# Fitting a minibinder to a bacterial nuclear transport factor 2 family protein

The binder covers a mixed surface on this bacterial nuclear transport factor 2 family protein: a helical face, a polar loop, and neighboring strands with exposed backbone groups. The binder has 91 residues, and all substitutions are made in it.

Target: MQRLIPLLLVVFMTACAGTSPHNTTQTQSSGGKNTPSYVVTKFLDAFVKNDFGTAFKYIHSNATDRQGYVSRMKNLVEQSNNRITNFNLMGTRIIGDIAYAIVELEIQETLSGGNTNIRYTKNQYELTTFDGKWKIVKDHGCVENCTDKKG

Starting binder: NKLVEELEKLIKEFEKIFNKLSPEDKKKLEGLYKQFLSFLEEVKEKIKKAKDPKEKKDFKRFLDNFEEALEKYKDNAPQLFFHLFMAGGLF

In silico complex, binder last:
Amino acid sequence: MQRLIPLLLVVFMTACAGTSPHNTTQTQSSGGKNTPSYVVTKFLDAFVKNDFGTAFKYIHSNATDRQGYVSRMKNLVEQSNNRITNFNLMGTRIIGDIAYAIVELEIQETLSGGNTNIRYTKNQYELTTFDGKWKIVKDHGCVENCTDKKG
Amino acid sequence: NKLVEELEKLIKEFEKIFNKLSPEDKKKLEGLYKQFLSFLEEVKEKIKKAKDPKEKKDFKRFLDNFEEALEKYKDNAPQLFFHLFMAGGLF
């Protein structure tokens, strides 16, 4: 029953021409720093390291400043017992001045009692440009391997 | 201010989701809940001061994203809180 709806993934995979699933392991960063794939990779590299100050460089927001973002993200990790511990960029698609990126996230949850659990989700990020630079403007959340957990 | 009114509506929806939780879940999420409410009050004050159309467009995007997250995760509050904070990159 968990095999429902791989169709959305297929569509995004075909739209990611020129981007490999292992972009984070390739030396493409020197040639494509102002691209959706580079921006998402740098954002998540920083996020995995809990370097939320660096991560803030790759988002666009008027709702928060850098210090506020860093403080809230640190509290999220501490209070939720969830953090992103790894990622794999599956592909990107550019449509005019909007881009979409599909990323597989490895999420570690620390359970009561101190044991850990690892889960994987595929999330979609949305980007657009500000002054010619790509920035993340939305996390659409999980688009594949979503669990039906109820709080 | 139309954007302020929209945010106030979304805050009420967010509070309804939290208030429907079991006492155990409320206790687990209360810290994040209070922190996010405080953040939303800060956003409300920024919206009141926004005069530039580009700023207002960015705040409209924030509100649209918040509304979408509330609808997507309304029956899974732990996932809602994780999404709102992790997607704090939308903020």

The structures and effects below come from a predictive model, so real binding may differ. Each trial is compared with the baseline, the best design up to that point.

## The strand edge and nearby nonpolar patch

Trial 1 combines Arg61Trp, His83Tyr and Phe91Tyr, and the predicted effect is strongly negative. Trp61 still rests on target Val137, while Tyr83 shifts its packing from target Asp139 to Gly141. The backbone hydrogen bond at binder position 91 moves from target Ser61 to Val137. The larger rings may disturb the fit, but none can be singled out.

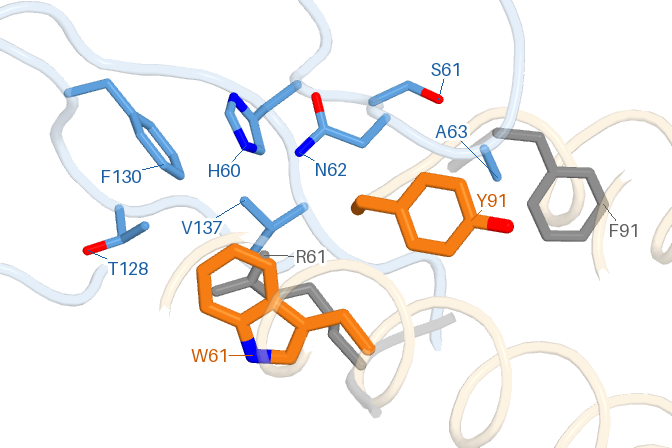
Phe91Tyr and Arg61Trp near target Ser61 and Val137, with the old binder laid onto the new pose, old side chains gray, new ones orange and target residues blue. These views use one predicted model apiece and draw its polar contacts as dashes; only those that persist from model to model count as bonds in the text.

Trial 2, with Asp58Thr, Phe82Val and Ala87Ser, comes out neutral. Thr58 touches target His60 and Asn62 without aspartate's hydrogen bonds, and Val82 no longer reaches target Ile107. New hydrogen bonds, from Ser87 to target Asp139 and from binder Arg61 to target His60, may compensate.

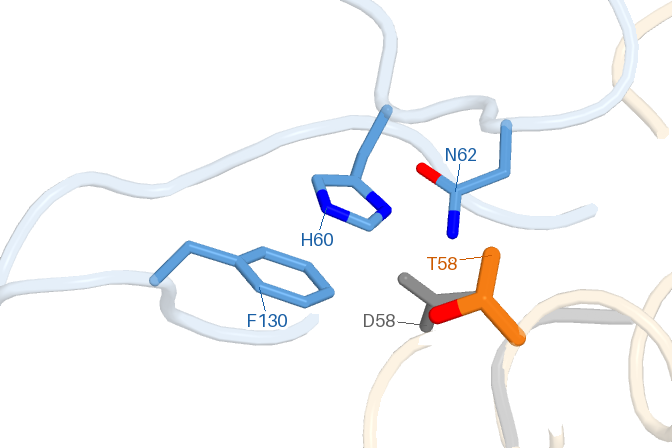
Asp58Thr beside target His60 and Asn62.

For Gln35Leu, Phe39Gly and Met86Asp in trial 3, the predicted effect is sharply negative. Leu35 cannot hydrogen-bond to target Asn75, and Gly39 gives up the ring that covered target Ala63, Thr64 and Arg72. Asp86 puts a charge where methionine lay against target Phe47 and Ile84. Lost nonpolar packing is a likely cause, and glycine may also loosen the binder's helix.

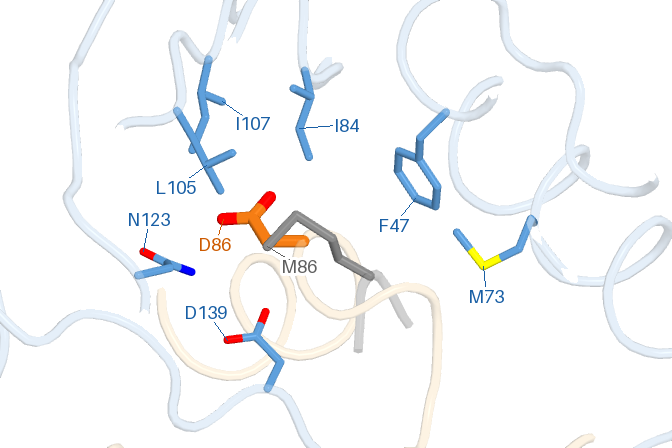
Met86Asp near target Phe47, Ile84 and Asp139.

Trial 4 brings Phe59Leu, Arg61Ala and Lys72Arg, with essentially no predicted effect. Leu59 only grazes target Asn62, and Ala61 leaves target Val137. The binder's new Arg72 keeps lysine's hydrogen bonds to the backbone of target His140 and Cys142 and adds a salt bridge to target Asp148, perhaps offsetting those losses.

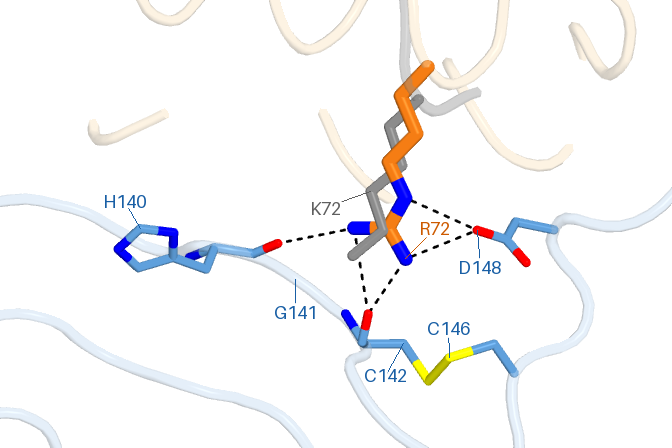
Lys72Arg with target His140, Cys142 and Asp148.

Asp25Glu and Met86Tyr, in trial 5, also have a neutral predicted effect. Binder position 25 has little to do with the target either way. Tyr86 keeps target Phe47 and exchanges Ile84 for Met73 and Leu76, so this patch seems able to accept a ring.

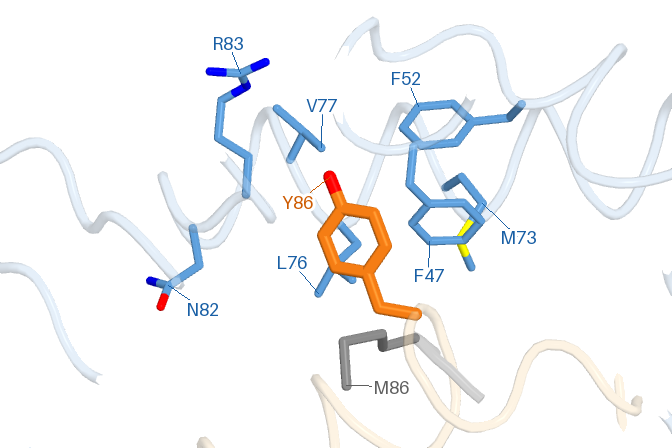
Met86Tyr among target Phe47, Met73 and Leu76.

## The helical face and the adjoining loop

Trial 6 introduces Gln35Ile, Met86Ile and Ala87Ser. The predicted effect is positive, and this design becomes the baseline. Ile35 loses the hydrogen bond to target Asn75 but extends its packing to target Leu76 and Gln79. Ile86 holds target Ile84, and Ser87 settles against target Asp139. Binder Phe36 and Phe85 also gain contacts along the target helix, suggesting a closer nonpolar fit, though the credit belongs to the set.

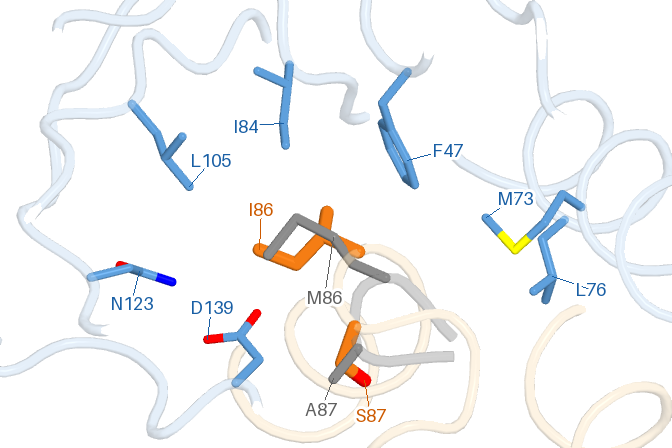
Met86Ile and Ala87Ser near target Ile84 and Asp139.

With Phe85Leu, Ile86Phe and Phe91Gln, trial 7 has a negative predicted effect. Phe85 spanned target Met73, Leu76, Val77 and Ser80, whereas leucine reaches only Leu76. Phe86 moves from target Ile84 to Phe47, Asn82 and Arg83, and Gln91 makes little contact. Reduced coverage of the helix is a plausible cost.

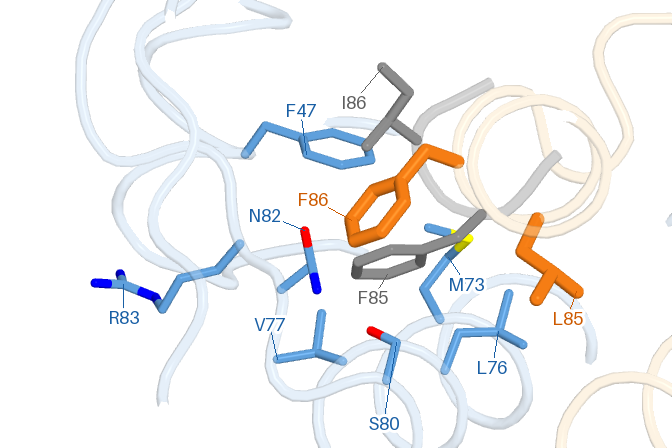
Phe85Leu and Ile86Phe by target Phe47, Met73, Leu76 and Val77.

Trial 8 pairs Phe62Trp with Phe91Lys, and the predicted effect is heavily negative. Trp62 touches target Ala63 just as phenylalanine did, while Lys91 gains contacts with target Ile59 and Ser61. Binder Gly88 loses a backbone hydrogen bond to target Arg72, but the contacts do not readily explain so large a drop.

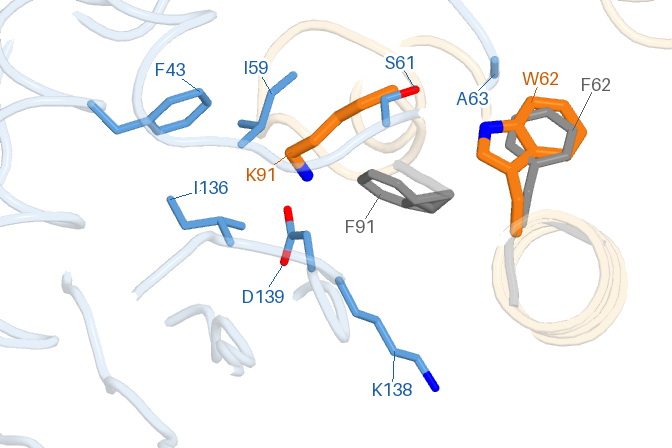
Phe91Lys and Phe62Trp near target Ile59, Ser61 and Ala63, with the old binder laid onto the new pose.

Phe62Glu and Leu90Met make trial 9 neutral. Glu62 hydrogen-bonds to target Ser61 and the backbone of Asn62 and Ala63, a natural match for a loop with exposed polar groups. Met90 keeps leucine's packing on target Ile59 and Ile136 but lets go of Val137.

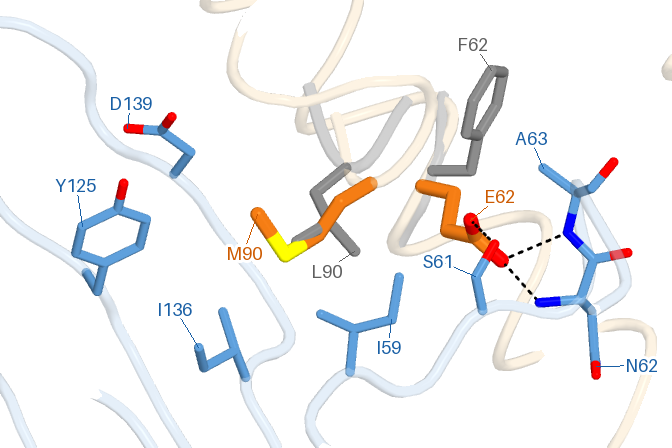
Leu90Met and Phe62Glu beside target Ile59, Ser61, Ala63 and Ile136.

In trial 10, Phe59Tyr and Asn65Tyr give a negative predicted effect. Tyr59 adds a hydrogen bond to the backbone of target Asn62. Tyr65 lies against target Lys138 and Asp139 but loses asparagine's bond to the backbone of Val137. A small amide may suit that strand better than a ring.

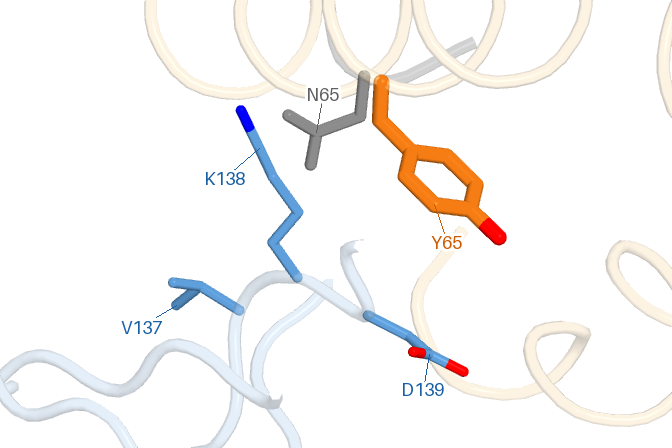
Asn65Tyr along target Val137, Lys138 and Asp139.

Trial 11 tests Pro78Ser and Phe85Tyr, and the prediction hardly moves. Neither residue at binder position 78 has a lasting target contact. Tyr85 preserves the ring's spread across the target helix and adds a hydrogen bond to the backbone of target Asn82, with no evident net benefit.

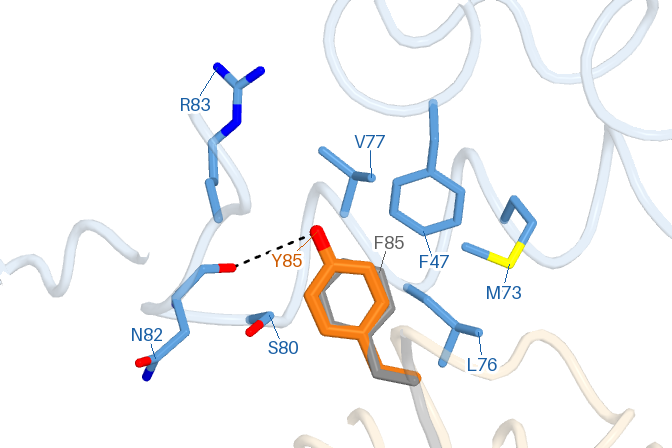
Phe85Tyr against target Met73, Leu76, Val77 and Asn82.

## The binder's tail and the interface rim

The predicted effect of Ile35His and Leu90Ala in trial 12 is strongly negative. His35 only brushes target Arg72 and Asn75, where isoleucine packed firmly. Ala90 keeps target Ile59 but is too short for Ile136 and Val137. Binder Phe36 also leaves target Leu76, so both nonpolar regions probably suffer.

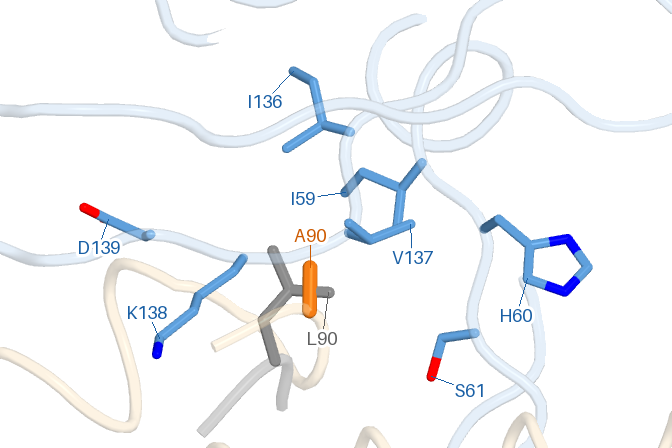
Leu90Ala near target Ile59, Ile136 and Val137.

Trial 13 makes Ile35Glu and Phe91Gln, for a negative predicted effect. Glu35 hydrogen-bonds to target Asn75 but loses Leu76 and Gln79, while Gln91 pairs its backbone with target His60 and Val137. Binder Phe36 and Phe85 both shed contacts on the helix, which the new polar bonds apparently do not repay.

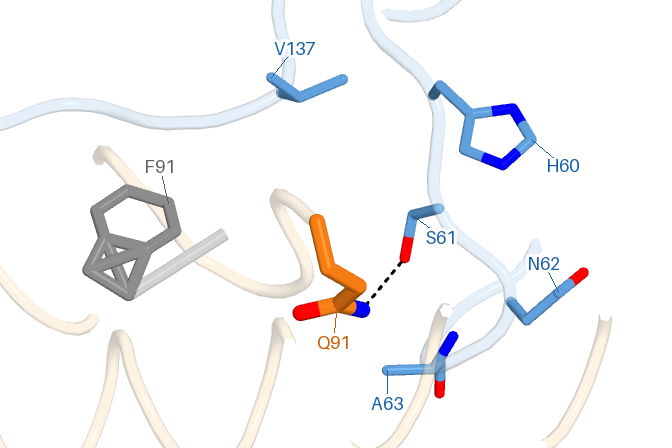
Phe91Gln near target His60 and Val137, with the old binder laid onto the new pose.

Lys54Leu, Lys72Tyr and Ile86Val follow in trial 14, where the predicted effect is steeply negative. Binder position 54 stays clear of the target. Tyr72 touches target Lys149 but drops the hydrogen bonds to the His140 and Cys142 backbone that lysine and arginine both make. Val86, a carbon smaller than isoleucine, scarcely reaches target Ile84. Either loss could matter.

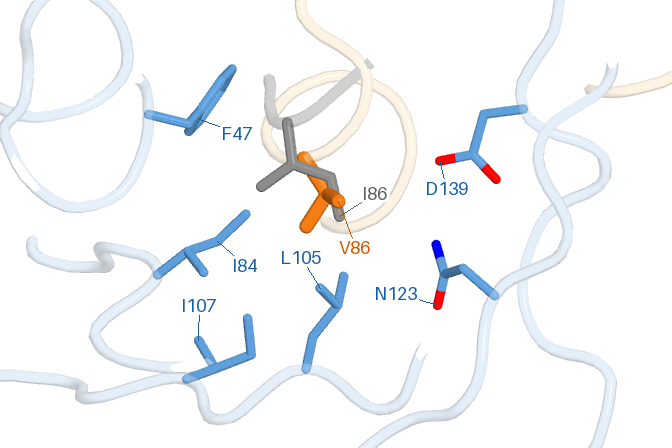
Ile86Val facing target Phe47, Ile84 and Leu105.

Trial 15 joins Leu32Met with Phe91Ser, and the predicted effect is positive, giving a new baseline. The longer Met32 keeps target Leu76 and Gln79 and also reaches Ser80. Ser91 has no steady contact, but the ring it replaces barely met target Asp139. Binder Phe85 gains target Phe47, so improved packing may contribute, though the two substitutions cannot be separated.

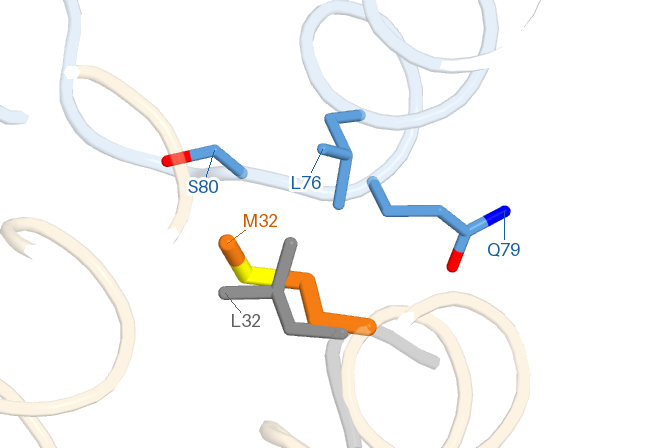
Leu32Met beside target Leu76, Gln79 and Ser80.

## The whole interface

The trial 15 design is the best overall, carrying Leu32Met, Gln35Ile, Met86Ile, Ala87Ser and Phe91Ser. It is predicted to be far better than the start, with a confidently modelled interface.

Final binder: NKLVEELEKLIKEFEKIFNKLSPEDKKKLEGMYKIFLSFLEEVKEKIKKAKDPKEKKDFKRFLDNFEEALEKYKDNAPQLFFHLFISGGLS

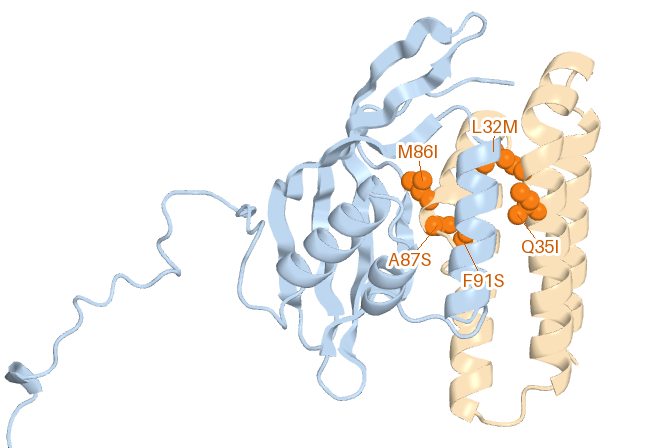
The final complex, with the target pale blue, the binder pale orange and side chains that differ from the start as orange spheres.

Bearing in mind that every trial changes several residues, the predictions favor broad nonpolar coverage of the target helix around Leu76. That means methionine at binder position 32, isoleucine at 35, phenylalanine at 36 and 39, and an aromatic ring at 85. Isoleucine at 86 fits target Phe47 and Ile84, with methionine or tyrosine also workable. Leucine or methionine at 90 covers target Ile59 and Ile136.

Along the target backbone from Val137 to Cys142, the predictions favor hydrogen-bond donors: asparagine at binder position 65 and lysine or arginine at 72. Serine suits 87, and 91 needs no large side chain.

The predictions argue for caution with truncating binder positions 39, 85 or 90, placing aspartate or valine at 86, putting histidine or glutamate at 35, and adding bulkier rings at 61, 62, 65 or 72. Extra hydrogen bonds do not reliably make up for lost packing.